# Designing a minibinder against mycobacterial YbaB

The target is the nucleoid-associated protein YbaB from Mycobacterium.

Target sequence: MSSVHPEVQKAMDFADQVSERLMASLDEMRTYTAERLSEDREIAVKVDMNGELVDLWLKPGVLDRKSAAAIAKEISRLVAAANEDAAAAVARLYQETTADEPAADVDEAS

Starting binder sequence: NRVIKIRDNDDDEVEEMEIENTEDYLIVRLKGKTADGEEVELEFRIGRDGKPATATVVARRRRAA

Co-folded model of the target and the binder:
Amino acid sequence: MSSVHPEVQKAMDFADQVSERLMASLDEMRTYTAERLSEDREIAVKVDMNGELVDLWLKPGVLDRKSAAAIAKEISRLVAAANEDAAAAVARLYQETTADEPAADVDEAS
Amino acid sequence: NRVIKIRDNDDDEVEEMEIENTEDYLIVRLKGKTADGEEVELEFRIGRDGKPATATVVARRRRAA
């Protein structure tokens, strides 16, 4: 049970390592948020990696200073910008995941 | 659809906020007060994929004169 061939043990250790890395990546995706603040600092939004709105902040008094239509337009603008940030984060994670593919130039150096 | 409810009693103007994410819209329903104490309920619909954003007054409660 504890006495396995060294190559089998190395394969099991590698599988554990890959599993741990995958779980860390999934956790990062589940907890990621992107935030954007309006230029006048009165409206902020927070989106997740799926592009879904998870929080909205309105500065006290904004409902008296801005029309509902103006607020809606600004929310839309902020969400679009935050979604661009989230898309960049997803692309970075994808590159990081696929960067482990064996590259011939790396293996040939040894 | 995912609905997120946010209660924020640190802000005199915004009392409650509910966020609903759907296929076509990000919907924010907000209950708050104006400076003169009028209760308002607003719904913001933020369209996905370039659809326009709209705002609707869902309810308004004012003092009787």
């Amino acid at each position: 049970m504890s006495s396995v061939h060294p190559e089998v043990q190395k394969a099991m250790d590698f599988a554990d390592q890959v599993s741990e890395r995958l779980m860390a990546s999934l956790d990062e995706m589940r907890t990621y948020t992107a935030e954007r603040l309006s230029e006048d600092r009165e409206i902020a939004v927070k989106v997740d990696m799926n592009g879904e709105l998870v929080d909205l902040w309105l500065k006290p008094g904004v409902l008296d200073r801005k029309s509902a239509a103006a607020i809606a337009k600004e929310i839309s603008r902020l969400v679009a910008a935050a979604n661009e940030d989230a898309a960049a984060a997803v692309a970075r994670l994808y590159q990081e995941t696929t960067a482990d593919e064996p590259a011939a130039d790396v293996d040939e150096a040894s | 659809n995912r609905v997120i409810k946010i209660r924020d009693n640190d802000d005199d103007e915004v009392e409650e906020m509910e966020i609903e994410n759907t296929e076509d819209y990000l919907i924010v329903r907000l209950k708050g007060k104006t400076a003169d104490g009028e209760e308002v309920e607003l719904e913001f619909r933020i369209g996905r994929d370039g659809k326009p954003a709209t705002a609707t007054v869902v309810a308004r409660r004012r003092r009787a004169a």

All structures and outcomes here come from computation on the interface, not from experiment.

## Round 1: E13N/R48K

What happens when two loop residues of the starting binder are changed by E13N/R48K?

Result: The pair is computed to be unfavorable, and the starting design remains the reference. Binder N13 keeps the hydrogen bond to the backbone of target G61 and removes a negative charge near target D64, which looks helpful. But K48 only grazes target E52, and binder D11, N21 and V28 lose their packing on target P60, L53 and L56, respectively. These scattered losses may outweigh the relief of repulsion.

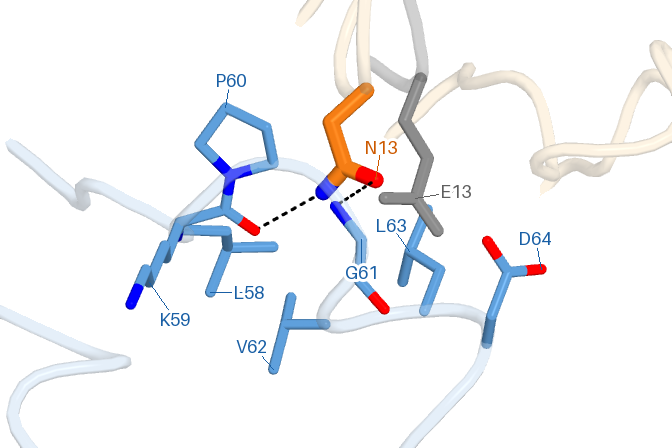
E13N near target P60, G61, L63 and D64, with the old side chain gray, the new one orange and target residues blue. In every panel, a dashed line is a polar contact in that particular model; the text follows the consensus of the predictions, so the two can differ.

## Round 2: D8Q/A64P

How does the binder fare with D8Q/A64P, in its first strand and its tail?

Result: Predicted binding is stronger, and this variant becomes the reference. Binder D8 has no steady partner, whereas the longer, neutral Q8 lies against target W57 and hydrogen-bonds to the backbone of L58. Binder R48 also gains a salt bridge with target E52. Position 64 makes no lasting contact either way, so Q8 is the likelier contributor, though it is not tested alone.

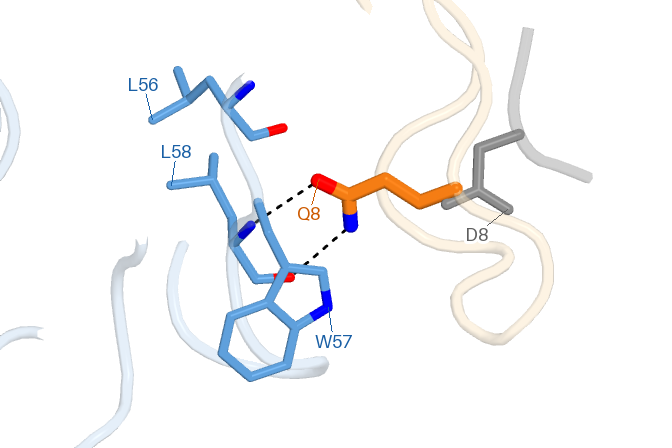
D8Q beside target L56, W57 and L58.

## Round 3: N21K/L42F

What does N21K/L42F do, placing a charge in strand 2 and a ring in strand 4?

Result: The variant is far less likely to bind, by the model, and is dropped. In the reference, binder N21 rests on target E52 and hydrogen-bonds to the backbone of L53, while binder L42 meets target A68. The variant cannot be placed reliably on the target, so there are no new contacts to explain the loss.

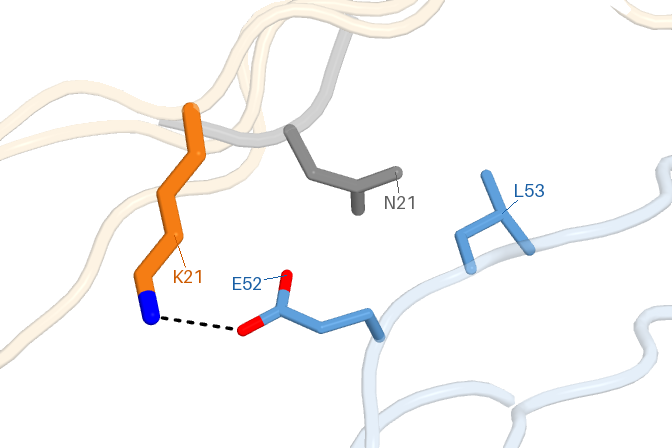
N21K with target E52 and L53.

## Round 4: N21V/T54N

What about a small hydrophobic residue at that strand 2 position, paired with a strand 5 change in N21V/T54N?

Result: This is predicted to be strongly deleterious, so the reference stands. No dependable binding arrangement emerges. Valine lacks the polar amide of binder N21, which may matter beside target E52 and L53. Binder T54 only brushes target A72, so suspicion falls more on position 21, without proof.

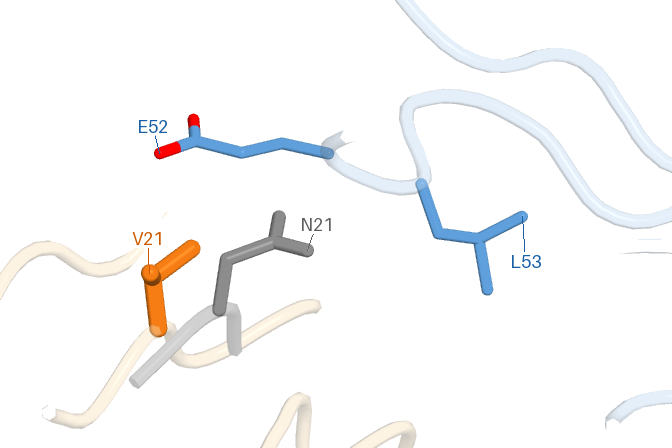
N21V next to target E52 and L53.

## Round 5: I4V/F44L/P52D

Suppose two hydrophobic side chains shrink and strand 5 loses a proline: where does I4V/F44L/P52D lead?

Result: The combination is predicted to be beneficial, and all three mutations enter the reference. Binder V4 still touches target V54. L44 keeps only target A72 from the helical patch that F44 covers, which also includes A68, I71 and I75. Meanwhile, the backbone of binder D52 gains a hydrogen bond to target S76.

Elsewhere, binder R2 adds a salt bridge to target D48, I6 reaches target L56, and E13 bonds to the backbone of target V62. Less bulk against the helix may let the whole sheet settle better, though the individual effects cannot be separated.

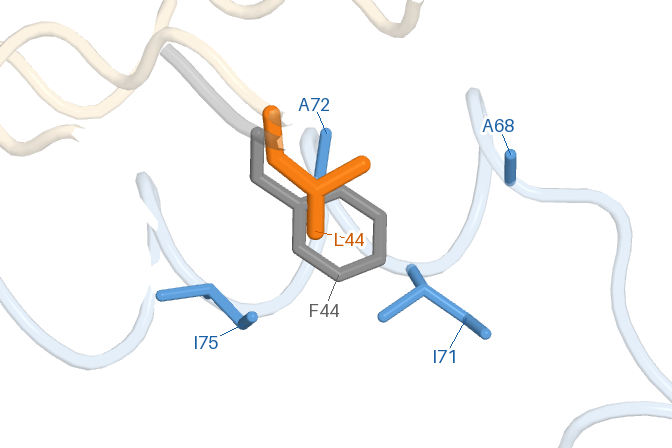
F44L facing target A68, I71, A72 and I75.

## Round 6: I6V/N21D/K51R

Each mutation in I6V/N21D/K51R roughly preserves side-chain size, so how much does the prediction move?

Result: Predicted binding is much weaker, and the mutations are discarded. The variant has no trustworthy pose. In the reference, binder I6 contacts target D55 and L56, and the K51 backbone bonds to target S76. Aspartate at binder position 21 would put a negative charge beside target E52, making repulsion one plausible cause.

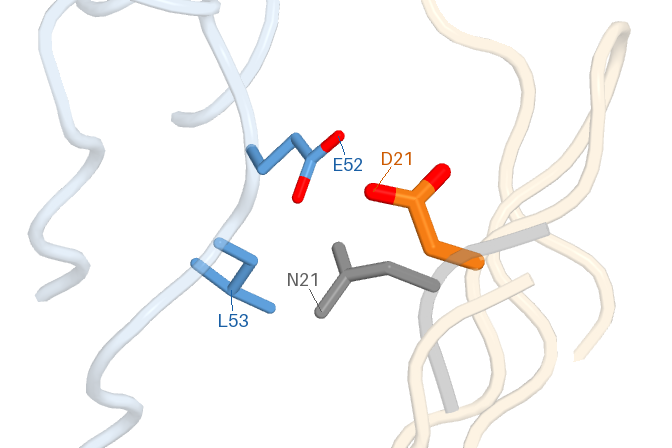
N21D alongside target E52 and L53.

## Round 7: R2N/V4T/L42M

What follows from R2N/V4T/L42M, with two neutral polar residues in strand 1 and a methionine in strand 4?

Result: The set is predicted to be damaging and is not kept. Binder R2 forms salt bridges with target D48 and E52, while N2 offers only a hydrogen bond to E52. T4 gives up the hydrophobic contact with target V54. Binder I6 also loses target L56, and K51 its backbone bond to target S76. M42 keeps target A68 and adds L63, but apparently cannot offset these losses.

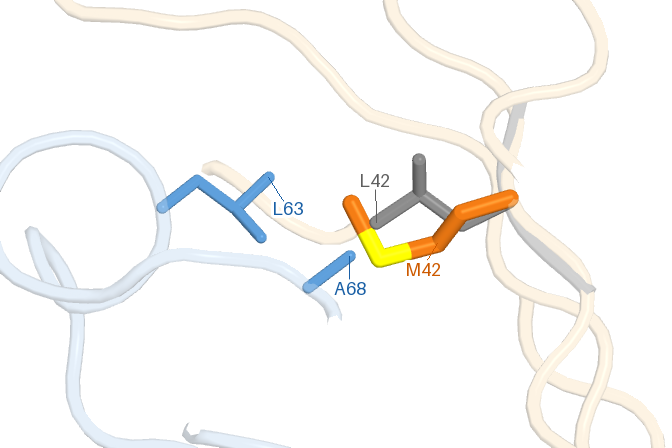
L42M near target L63 and A68.

## Round 8: N21W/A35Y

How do two large aromatic residues, introduced by N21W/A35Y, affect the design?

Result: They are computed to be highly unfavorable, leaving the reference unchanged. There, binder N21 sits against target E52 and L53, and the backbone of loop residue A35 bonds to target D64. Either ring might crowd its site, but without a credible structure for the complex this remains a guess.

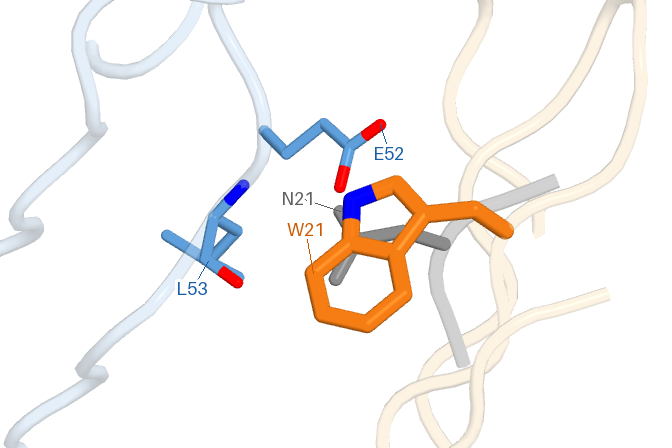
N21W with target E52 and L53.

## Round 9: V14T/G32A/R48K

What is the effect of V14T/G32A/R48K, which alters two loops and strand 3?

Result: By the model, this variant is less likely to bind, and it is set aside. Binder V14 nestles against target L58 and L63, whereas T14 has no stable contact, perhaps because a hydroxyl suits those leucines poorly. K48 loses the hydrogen bond from R48 to the backbone of target G51, and A32 merely skims target L63. Binder V4, I6 and E13 also lose some packing.

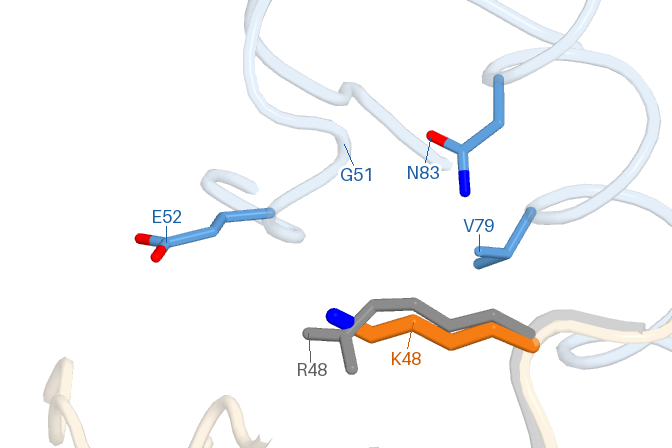
R48K among target G51, E52, V79 and N83.

## Round 10: R2N/V14E/K33T

All three mutations in R2N/V14E/K33T make the binder more negative; how does it respond?

Result: The trio is predicted to be severely damaging, and the reference holds. Binder N2 again trades the salt bridges to target D48 and E52 for a hydrogen bond. E14 abandons target L58 and L63, and T33 loses a faint touch on L63. Binder V4 comes away from target V54, and E13 from target G61. Removing a matched charge while placing another beside leucines probably costs at both sites.

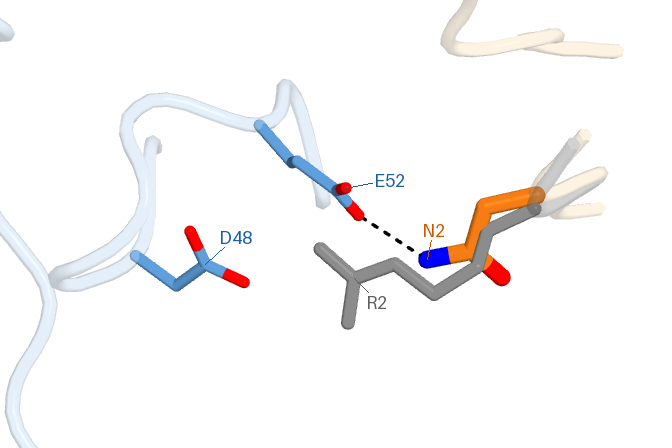
R2N opposite target D48 and E52.

## Round 11: I46Y/K51H

What comes of I46Y/K51H, in strand 4 and the loop after it?

Result: Predicted binding is far weaker, so neither mutation is carried forward. In the reference, binder I46 fits against A72, I75 and S76 of the target helix, and the K51 backbone bonds to target S76. Tyrosine may be too bulky for that spot, although the variant's placement is too uncertain to show it.

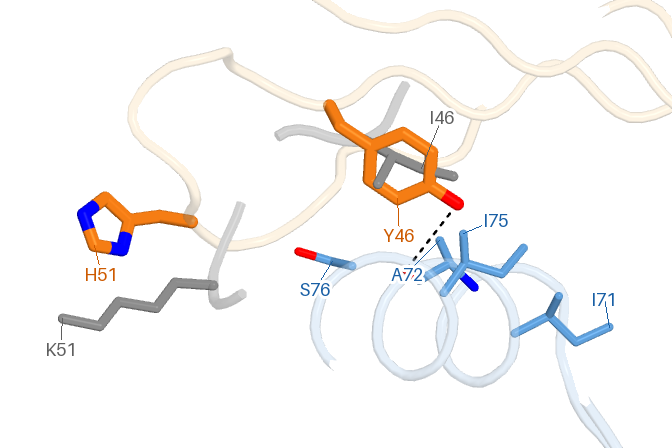
I46Y/K51H by target I71, A72, I75 and S76.

## Round 12: Q8Y/N21K/K33Y

Where does Q8Y/N21K/K33Y, one mutation in each of the first three strands, take the design?

Result: It is computed to be very unfavorable and is rejected. Binder Q8 and N21 normally hydrogen-bond to the target backbone at L58 and L53, while K33 hardly meets target L63. No convincing pose is found. N21K is shared with round 3, which suggests a role for it, but it has companions both times.

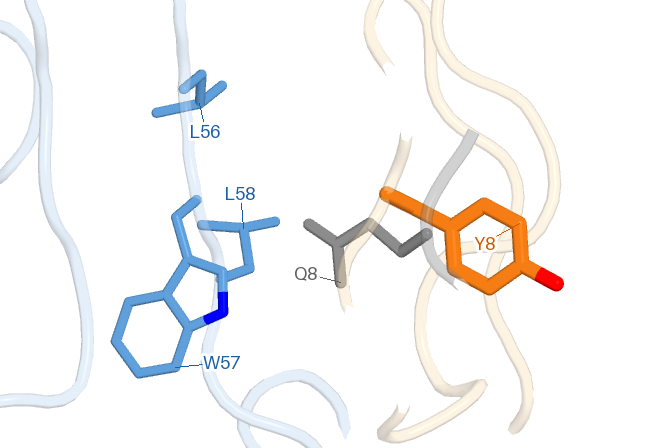
Q8Y near target L56, W57 and L58, with the variant laid onto the earlier design's pose.

## Round 13: I19F/N21Y/G50W

What should we expect from I19F/N21Y/G50W, with two rings in strand 2 and another in a loop?

Result: The set is predicted to be about neutral, and the reference is retained. Binder F19 extends the contact with target L53 and D55 to V54 and L56. Y21 preserves the hydrogen bond to the backbone of target L53, and W50 adds packing on target V79 and A80. In exchange, binder V4, I6 and M17 lose target V54, L56 and L58, respectively, so gains and losses may cancel. Asparagine is therefore not the only option at position 21, at least in this company.

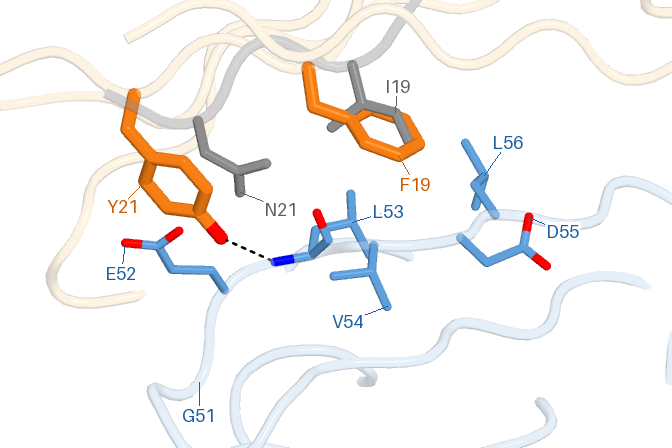
I19F/N21Y along target residues G51 to L56.

## Round 14: T34Y/L42M/A55G

How does T34Y/L42M/A55G play out across strands 3, 4 and 5?

Result: It is predicted to be advantageous and becomes the new reference. Binder T34 scarcely reaches target D64, but Y34 lies against both L63 and D64. M42 adds target L63 to its contact with A68, and binder L30 now meets L63 too. G55 retains only light contact with the helix, and E13 loses its links to target V62 and L63.

A hydrophobic cluster around target L63, perhaps eased by the smaller residue at 55, is a reasonable explanation. L42M also appears in the unfavorable round 7, so it does not guarantee a gain.

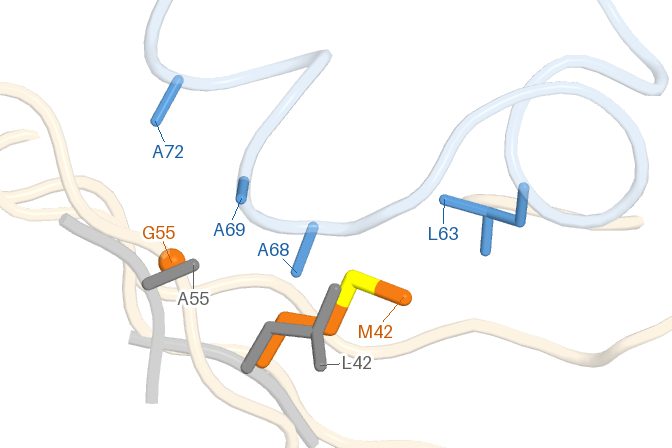
L42M/A55G with target L63, A68, A69 and A72.

## Round 15: I46V/R48K/T56E

What does I46V/R48K/T56E do, trimming a strand 4 residue, exchanging a loop charge and adding an acid to strand 5?

Result: The mutations are predicted to be tolerated, with little net change, and are not adopted. Binder V46 covers target A72, I75 and S76 as I46 does. K48 exchanges the bond to target G51 for packing on V79, and position 56 stays marginal. The backbones of binder G47 and K51 gain bonds to target S76, while I19 loses target D55. R48K, present in two unfavorable rounds, can thus be accommodated.

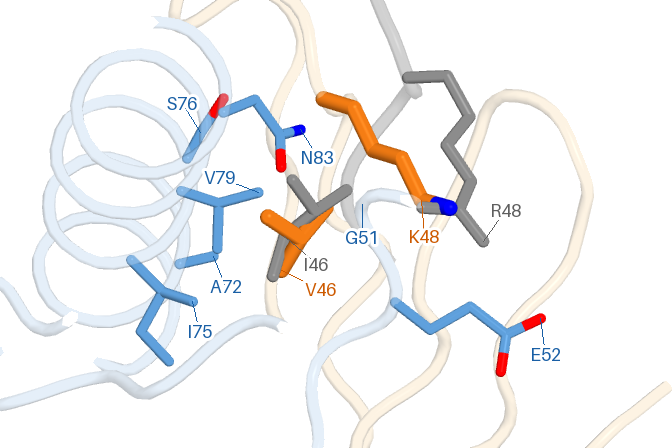
I46V/R48K near target G51, A72, I75, S76 and V79.

## Round 16: R2Q/G55I

What happens when R2Q/G55I removes a charge from strand 1 and adds a branched side chain to strand 5?

Result: The model makes binding much less likely, and the reference stays. Binder Q2 loses the salt bridges to target D48 and E52. I55 does pack against target A69 and A72, but binder L30 and M42 lose target L63, and L44 loses target A68. Isoleucine may act as a wedge between sheet and helix, gaining local contact at its neighbors' expense.

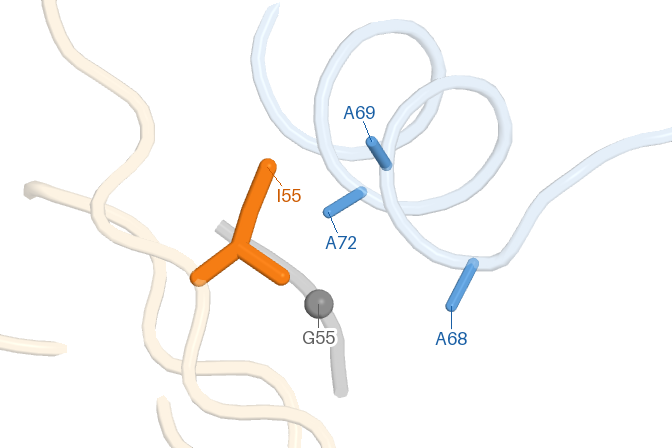
G55I facing target A68, A69 and A72.

## Round 17: I19R/L44I

How does the design take I19R/L44I, an arginine in strand 2 and a shifted branch point in strand 4?

Result: The pair is predicted to be markedly deleterious and is left behind. Binder R19 replaces packing on target L53 and D55 with hydrogen bonds to the backbone of L53 and V54, plus contact with V54. I44 keeps target A72 but swaps A68 for I75. Binder R2 loses its bridge to target D48, and V4 loses target V54. Arginine may disturb strand 1, though the contacts do not fully explain so large a drop.

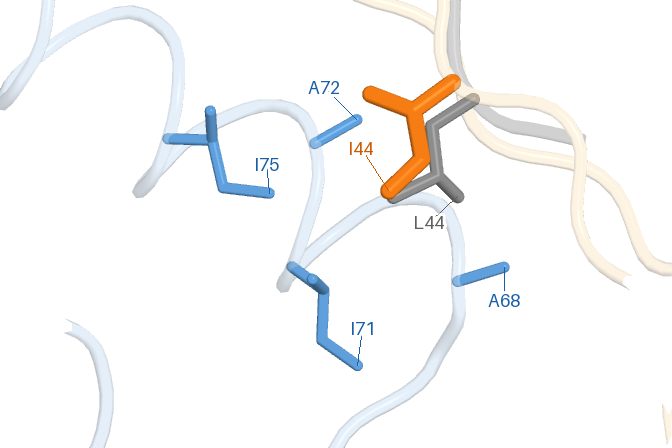
L44I against target A68, I71, A72 and I75.

## Round 18: I46F/A53M/T54L

What do larger hydrophobic residues in strands 4 and 5 bring, as in I46F/A53M/T54L?

Result: They are computed to be strongly unfavorable, and the reference is kept. Binder F46 reaches the same target residues as I46. M53 loses the packing of A53 on target A72 and K73 and only grazes S76, while L54 has no steady partner. Binder V4 and L30 also lose target V54 and L63. The extra bulk probably holds the sheet away from the helix.

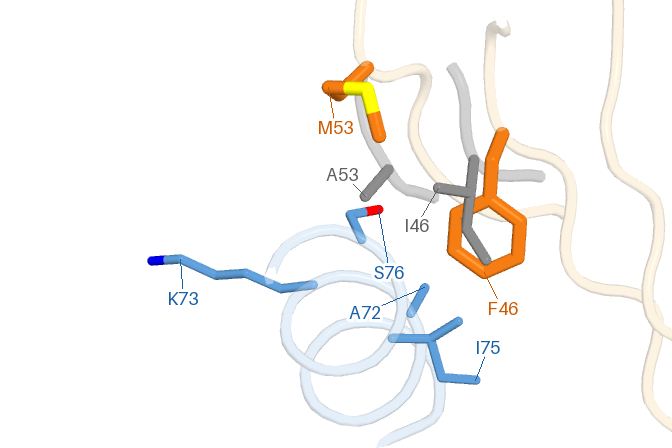
I46F/A53M beside target A72, K73, I75 and S76.

## What this target wants from a binder

The best design is the reference from round 14. It carries I4V/D8Q/T34Y/L42M/F44L/P52D/A55G/A64P, its interface is modelled with confidence, and its predicted binding is far stronger than that of the start.

Final binder sequence: NRVVKIRQNDDDEVEEMEIENTEDYLIVRLKGKYADGEEVEMELRIGRDGKDATGTVVARRRRPA

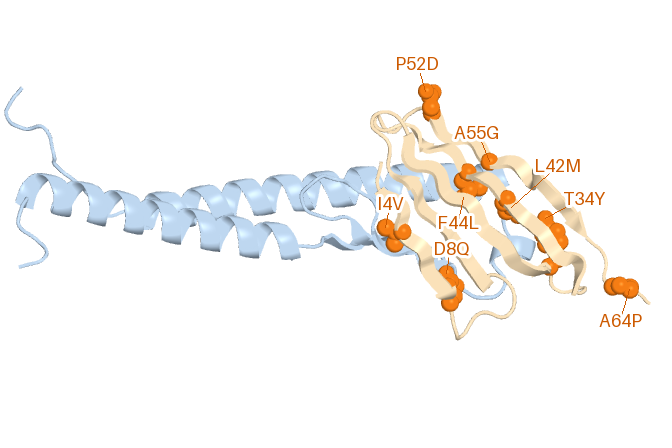
The final complex, with the target pale blue, the binder pale orange and side chains that differ from the start as orange spheres.

Because the mutations come in groups, preferences at single positions are inferences. Along the target's strand and the loop before it, the predictions favor binder R2 to pair with target D48 and E52, and hydrophobic residues at binder positions 4, 6, 17 and 19 to cover target L53 through L58. Binder Q8 and N21 secure the ends of this stretch with hydrogen bonds to the target backbone. Asparagine is the safest choice at 21, with tyrosine the only replacement seen in a tolerated variant.

Around target L63, the predictions favor a nonpolar cradle of binder V14, L30, Y34 and M42. Against the target helix from A68 to S76, they favor modest side chains on the binder: leucine at 44, isoleucine or valine at 46, alanine at 53, and glycine or alanine at 55.

They disfavor removing the binder's charge at 2, placing polar or charged residues at 4, 14 or 19, and adding bulk at 46, 53 or 55. A new contact appears most useful when the rest of the sheet can stay seated on the target.